Researcher: The target is an adenylate cyclase from Thermincola, possibly just one domain of it: MRIITSNQDVYKLALYLYELLMNQGLTKAAGMLEEVIEACWATSTEALQNHGQAFAYILQNHAEQLPETVKTAVEEAVKFIDELLNK

The starting binder is a nanobody: QVQLVETGGGLVQAGGSLRLSCATSGFDFIFYKMGWYRQAPGKERELVASISILGRTKYADSVKGRFTISRDNAKNTISLEMNSLKPDDTAVYYCNIKNAYTGESENWGQGTQVTVSS

Predicted structure:
């Protein structure tokens, strides 16, 4: 069963991931995600692209600090965004 | 369908307090930036207070220290606690929501009258 099946799932994951990163003291990554969450986007495409970029950064730099289920959800979110925007 | 219903307005003496509430439905509440605006007769509608998705608040200078905005994600409500009210606070108060993700879709309530007597 896939964890990420909608744009709303991406946005909910971002909120959860922000809290997790803050609790771990990963303030640079949390700050990047905060800017993405707090922005007003002109389109959902723009919102998804920027969420995907933040998620990719977190996977590249902090994957070892994520619980396995969270890491899997973030990977699914990146795939979901990529499929939605690049097909 | 998006619905915003303001309550809690009324007549109050200067120095008094009111609590405005905005009941919302028809959308996913946690993904919206929200605010309270007011409009006095013959004046432009102005921002009173706003609260972001992560709970960051902003206030008009004229209300700082007296008004507090809050959001309750469990109840899908936005509130404005108004203390130390002044006659200059007399206005129709509107709640407002903005969707951050779909191109700035904006919705307004019908408004609630606040009248502060001296």
């Amino acid at each position: 069963m896939r964890i990420i099946t909608s744009n709303q799932d991406v946005y909910k994951l971002a909120l959860y991931l922000y809290e997790l990163l803050m609790n771990q003291g990963l303030t640079k990554a949390a700050g990047m995600l905060e800017e993405v969450i707090e922005a007003c986007w002109a389109t959902s495409t723009e919102a998804l692209q920027n969420h995907g970029q933040a998620f990719a950064y977190i996977l590249q730099n902090h994957a070892e600090q994520l619980p396995e289920t969270v890491k899997t959800a973030v990977e699914e979110a990146v795939k979901f965004i990529d499929e939605l925007l690049n097909k | 369908q998006v619905q915003l219903v303001e309550t809690g307005g009324g007549l109050v003496q200067a120095g008094g307090s009111l609590r405005l509430s905005c009941a919302t439905s028809g959308f996913d509440f946690i993904f919206y930036k929200m605010g309270w605006y007011r409009q006095a007769p013959g004046k432009e509608r102005e921002l009173v207070a706003s609260i972001s998705i992560l709970g960051r608040t902003k206030y008009a200078d004229s209300v700082k220290g007296r008004f507090t905005i809050s959001r309750d994600n469990a109840k899908n409500t936005i509130s404005l606690e108004m203390n130390s009210l002044k006659p200059d606070d007399t206005a129709v108060y509107y709640c407002n929501i903005k969707n951050a993700y779909t191109g700035e879709s904006e919705n307004w309530g019908q408004g609630t009258q606040v009248t502060v007597s001296s």

How does it sit?

Modeller: All three CDR loops meet a largely helical surface. Numbering is sequential along each chain, not by an antibody scheme. In CDR1, I30 and F31 cover the target's Q8, Y11, K12 and L15. In CDR2, I53 and L54 lie against target I37, with S52 and R56 adding polar contacts. In CDR3, A100 and Y101 meet target W41. Every structure and binding verdict here comes from computation, not measurement.

Researcher: The first candidate is Y101->R. The binder's tyrosine rests against target Y11 and W41.

Modeller: It is predicted to be advantageous and becomes the reference, the design to beat. The pose shifts: binder F31 reaches target L15, while A100 loses its backbone hydrogen bond to target W41. The arginine finds no lasting partner, so the contacts leave the gain unexplained.

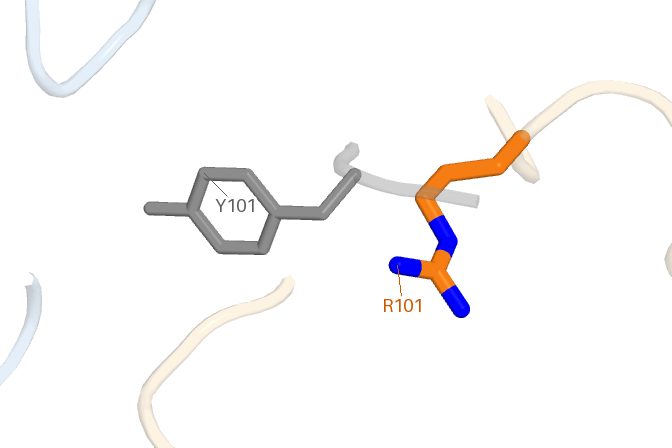
Y101->R with the old binder laid onto the new pose, the old side chain gray and the new orange; target residues, blue in these close-ups, are too distant to appear. Throughout, dashed lines are the polar contacts of just the one model drawn; some don't hold up in repeat predictions, and the text doesn't count them.

Researcher: What about I30->P? The isoleucine now only grazes target L15.

Modeller: That is predicted to be harmful. Proline makes no consistent target contact, and its rigid ring may suit the loop poorly in this pose.

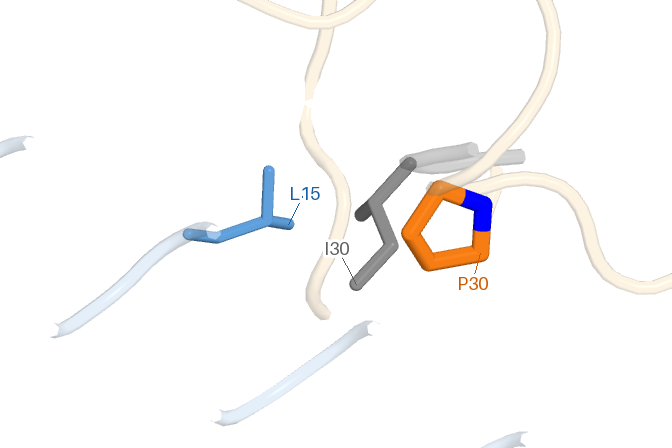
I30->P beside target L15.

Researcher: And I30->V, at that same light contact?

Modeller: It is inferior by the score. Valine still brushes target L15, so the contacts hardly explain the drop.

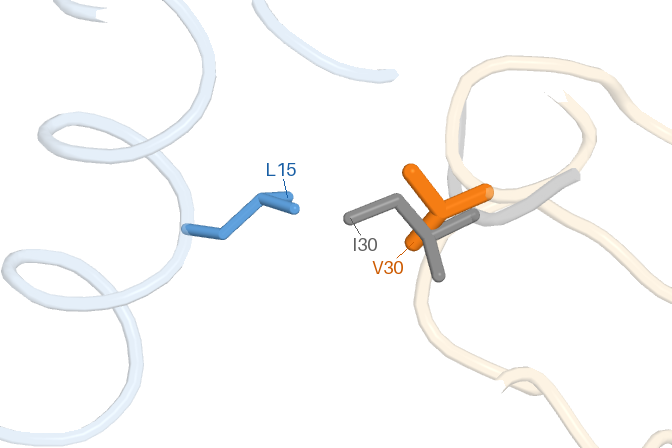
I30->V beside target L15.

Researcher: F31->L changes the ring lying against target Q8, Y11, K12 and L15.

Modeller: This is predicted to stabilize the complex and is carried forward. Leucine keeps the first three contacts, binder D28 gains a salt bridge to target K12, and R101 reaches target Y11. A smaller hydrophobic side chain probably lets the loop settle better against the helix.

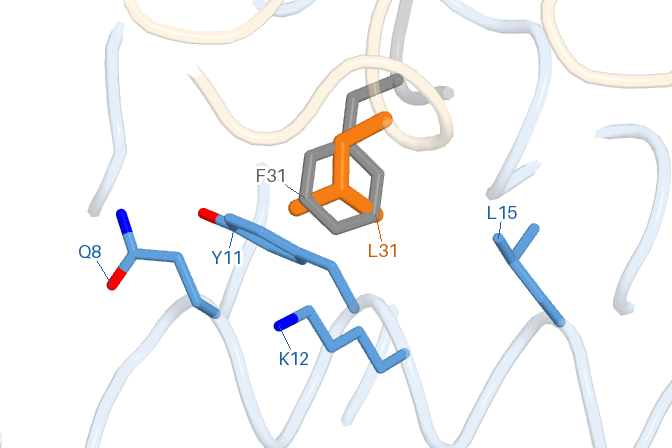
F31->L with target Q8, Y11, K12 and L15.

Researcher: How about D28->S + L31->F + R101->L? D28 pairs with target K12, L31 touches target Q8, Y11 and K12, and R101 touches Y11.

Modeller: The combination is predicted to be severely damaging, and no reliable pose emerges. It removes the salt bridge's acid and undoes the leucine substitution, but the blame cannot be apportioned among the three.

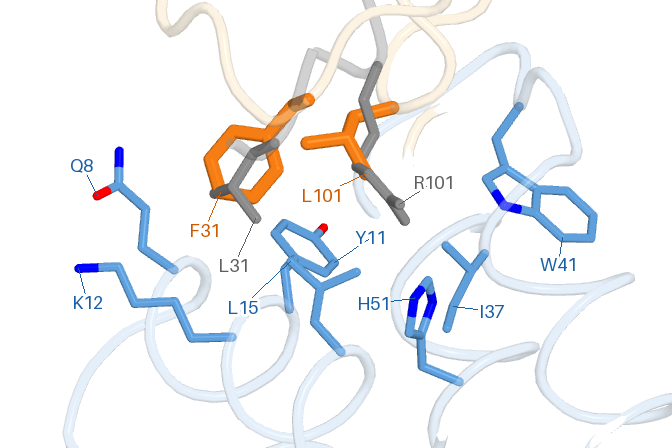
R101->L and L31->F, with target residues including Y11, K12 and W41.

Researcher: Take L31->Y, where leucine meets target Q8, Y11 and K12.

Modeller: It is predicted to destabilize the complex greatly. Tyrosine retains only Y11, and binder D28 loses its salt bridge. The large ring with its polar tip seems to fit this spot badly.

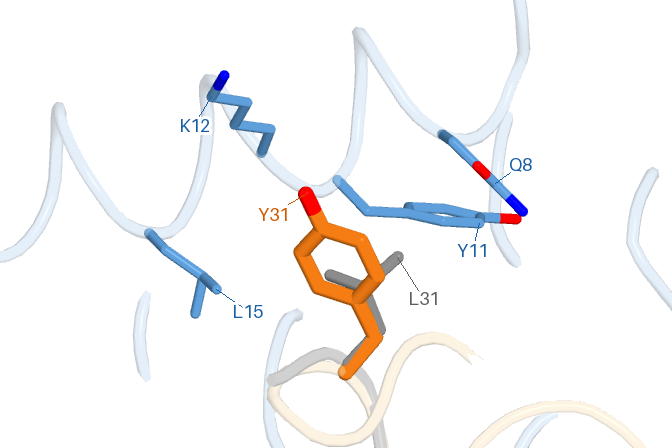
L31->Y with target Q8, Y11, K12 and L15.

Researcher: In CDR2, L54 lies against target Y18, E34, I37 and E38, and its backbone hydrogen-bonds to E38. What does L54->S do?

Modeller: The candidate is far inferior by the score, with no dependable pose. Serine is likely too small and polar to cover I37 and the ring of Y18.

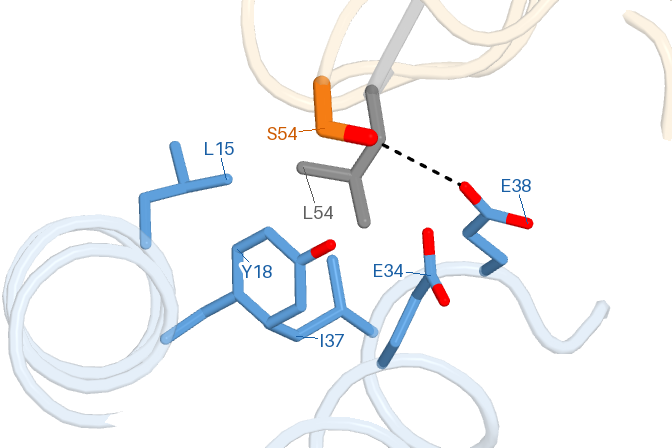
L54->S with target L15, Y18, E34, I37 and E38.

Researcher: R101->Y restores the starting residue, in place of an arginine touching target Y11.

Modeller: It is predicted to be helpful, making a new reference that differs from the start only by F31->L. Tyrosine contacts target Y11 and H51 and forms a backbone hydrogen bond with S44. Binder A100 and G103 bond to the backbone of target W41, and K33 meets target C40. Since the opposite swap was favored earlier, the preference here apparently depends on residue 31.

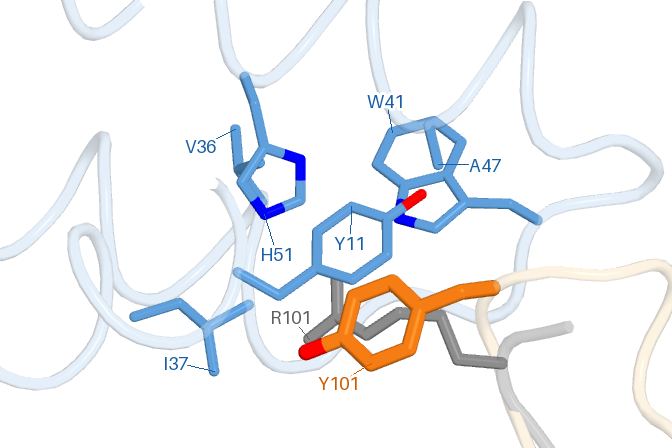
R101->Y with target residues including Y11, W41 and H51.

Researcher: What does I30->P do in this reference, where isoleucine sits against target K12 and L15?

Modeller: Here it is predicted to be tolerated, leaving the reference in place. Proline only skims L15. With CDR3 now better anchored, the contacts at 30 may matter less.

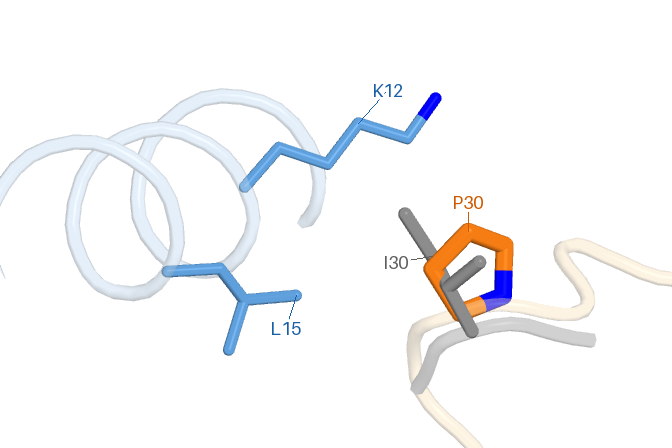
I30->P with target K12 and L15.

Researcher: D28->E lengthens the acid that pairs with target K12.

Modeller: The predicted effect is neutral, so aspartate stays. Glutamate preserves the salt bridge and leans on target Q8 and K12, while binder I30 loses K12. Either acid appears able to serve the lysine.

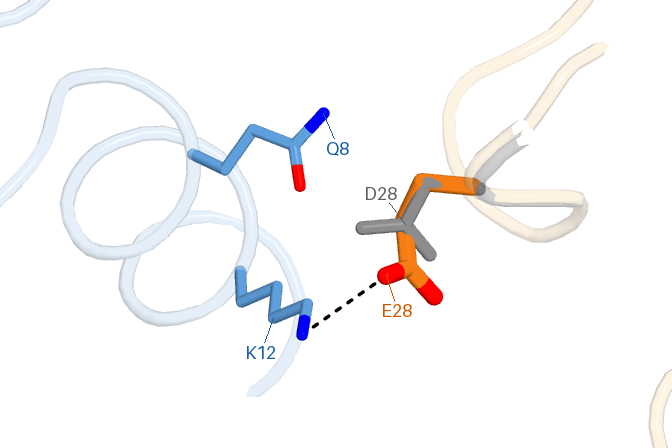
D28->E with target Q8 and K12.

Researcher: And I30->V, with isoleucine touching target K12 and L15?

Modeller: It is predicted to be harmless, though no improvement. Valine holds both contacts, so one carbon fewer seems enough in this setting.

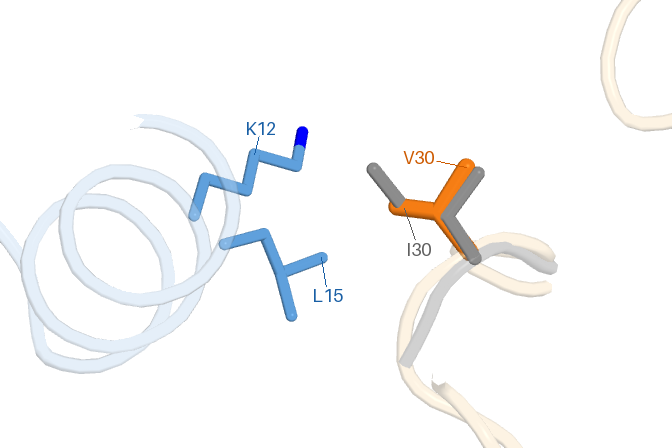
I30->V with target K12 and L15.

Researcher: L54->F puts a ring where leucine meets target Y18, E34, I37 and E38.

Modeller: That is predicted to be very harmful. Phenylalanine keeps those contacts and adds target L15, and binder Y32 and R56 gain polar contacts. However, binder I30, L31 and I53 lose target K12, Q8 and L15, respectively. The extra bulk may unseat the neighbors, so added contacts need not mean a better fit.

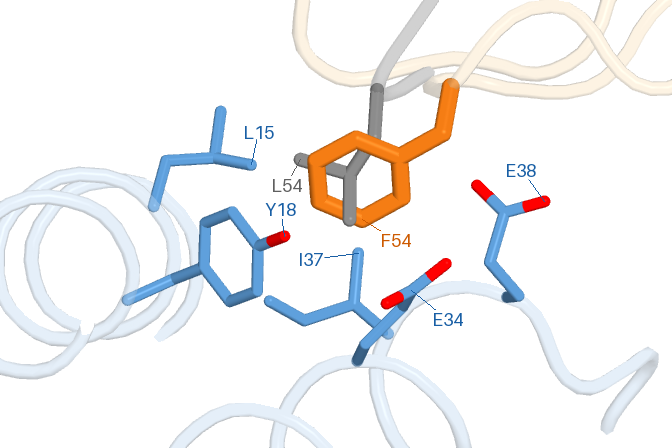
L54->F with target L15, Y18, E34, I37 and E38.

Researcher: T102 in CDR3 lightly brushes target W41, A42 and S44. What about T102->G?

Modeller: It is predicted to destabilize the complex. Glycine just grazes A42, and binder I30, K33 and Y101 lose target K12, C40 and H51, respectively. Threonine may help hold the loop's shape, whereas glycine lets it flex.

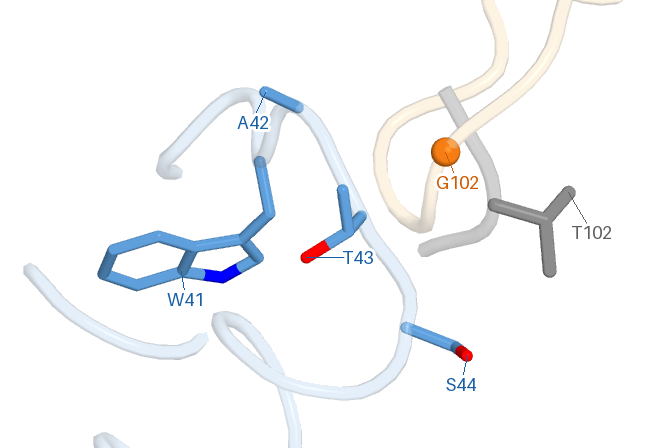
T102->G with target W41, A42, T43 and S44.

Researcher: Consider I30->F, again at the contact with target K12 and L15.

Modeller: This one is far inferior by the score. The ring makes only a glancing contact with L15, and binder Y101 loses its backbone bond to target S44. A bulky residue here perhaps disturbs how the whole nanobody sits.

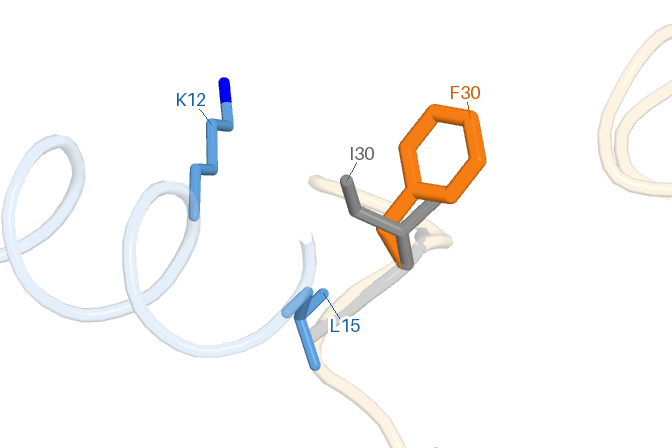
I30->F with target K12 and L15.

Researcher: Y101->W replaces the tyrosine that contacts target Y11 and H51 and bonds to the backbone of S44.

Modeller: It is predicted to be highly damaging. Tryptophan touches target Y11, W41, S44 and A47, but its backbone bond moves to W41. Binder G103 loses its own bond to W41, and I30 and K33 lose contacts too. The wider ring probably pushes CDR3 out of alignment with the target loop.

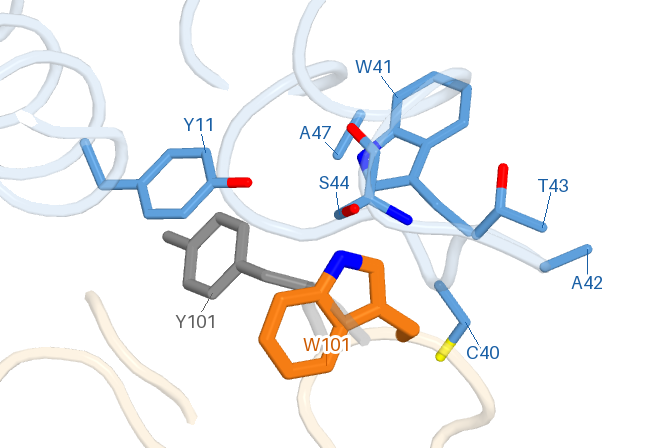
Y101->W with target residues including Y11, W41, S44 and A47.

Researcher: What of M34->A + A100->P + Y101->R? Binder M34 has no lasting target contact. A100 touches target C40 and bonds to the backbone of W41, while Y101 meets target Y11, H51 and S44.

Modeller: The trio is superior by the score and becomes the reference. A34 stays clear of the target, P100 retains the W41 bond, and R101 lies against target Y11 and A47 while keeping the S44 bond. Binder K33 loses target E38 and C40. Proline may stiffen the loop in a useful shape, but no single substitution can be credited.

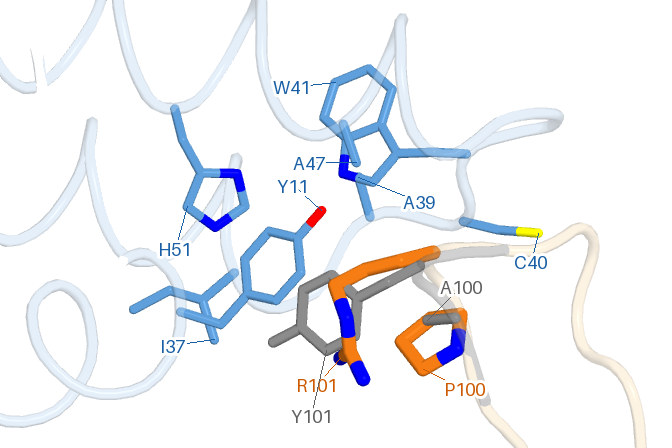
Y101->R and A100->P, with target residues including Y11, C40, W41 and A47.

Researcher: L31->R changes the leucine now touching target Q8, Y11, K12 and L15.

Modeller: It is predicted to be harmful. The pose shifts as arginine reaches target Y11, A47 and the backbone of W41. Despite some new contacts, binder D28 loses its salt bridge and P100 its W41 bond. A long, positive side chain is probably ill suited to the patch beside target K12.

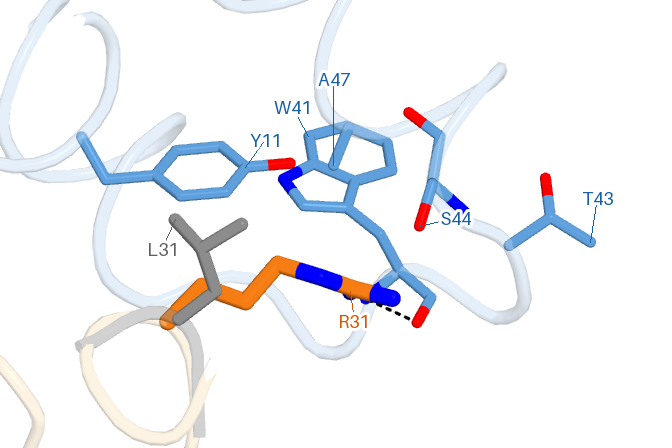
L31->R with target Y11, W41 and A47 among those drawn, the old binder laid onto the new pose.

Researcher: And P100->V? The proline's backbone bonds to target W41.

Modeller: Valine is inferior by the score. It keeps that bond and touches target C40, but binder E104 loses its contact with C40. This fits the idea that proline helps through loop shape.

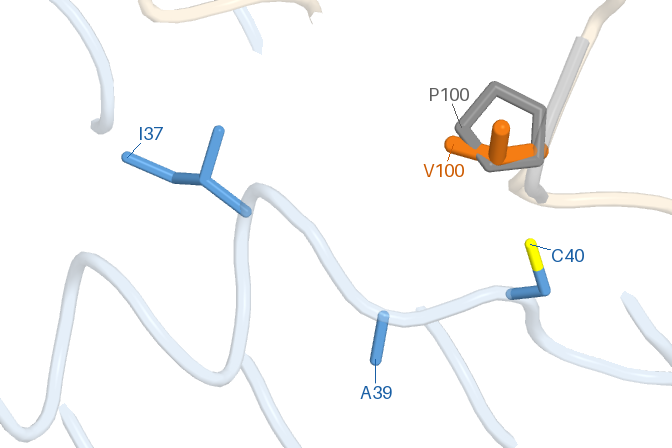
P100->V with target I37, A39 and C40.

Researcher: How does D28->M + P100->V + R101->Y fare? D28 pairs with target K12, P100 bonds to target W41, and R101 meets target Y11, A47 and S44.

Modeller: It is predicted to destabilize the complex severely. Methionine touches K12 but cannot form a salt bridge, valine adds target C40, and tyrosine lacks A47. Both backbone bonds survive. Valine was already unfavorable alone; the lost charge may add to that, though it is not isolated.

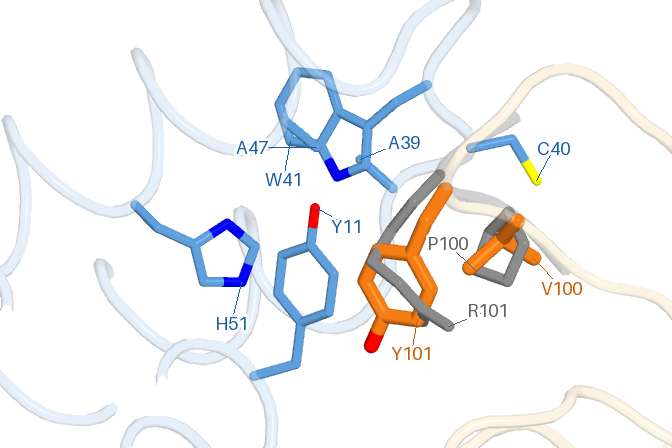
R101->Y and P100->V, with target residues including Y11, C40 and W41.

Researcher: Which design is best overall?

Modeller: The one carrying F31->L + M34->A + A100->P + Y101->R, which is far superior to the start by the score and has a confidently predicted interface: QVQLVETGGGLVQAGGSLRLSCATSGFDFILYKAGWYRQAPGKERELVASISILGRTKYADSVKGRFTISRDNAKNTISLEMNSLKPDDTAVYYCNIKNPRTGESENWGQGTQVTVSS

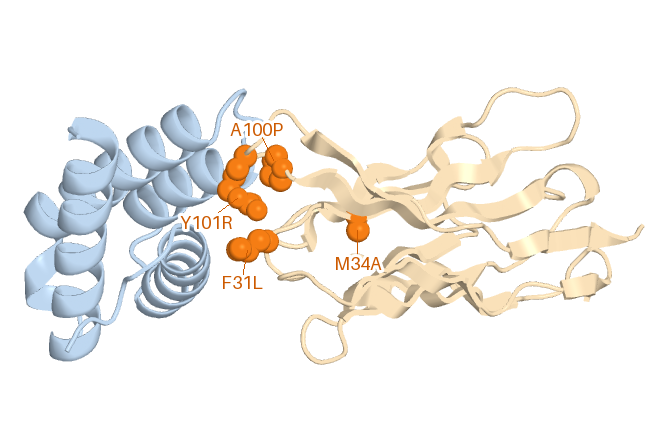
The whole final complex, target pale blue and binder pale orange, with side chains that differ from the start as orange spheres.

Researcher: So what does this target want from a binder?

Modeller: The predictions favor medium-sized hydrophobic side chains on its helices: leucine at binder 31 against target Q8, Y11, K12 and L15, and leucine at 54 against target Y18, E34, I37 and E38. An acid at 28 pairs with target K12, and isoleucine is the most dependable choice at 30. Binder S52, I53 and R56, never varied, complete the CDR2 contacts with target E38, I37, Y18 and E34.

At the target's loop, they favor backbone hydrogen bonds, from binder 100 and 103 to W41 and from 101 to nearby S44. Proline at 100 and threonine at 102 suit this arrangement, with arginine or tyrosine at 101 depending on the other residues. They disfavor aromatic rings at 30, 31 and 54, arginine at 31, serine at 54, valine at 100, tryptophan at 101 and glycine at 102.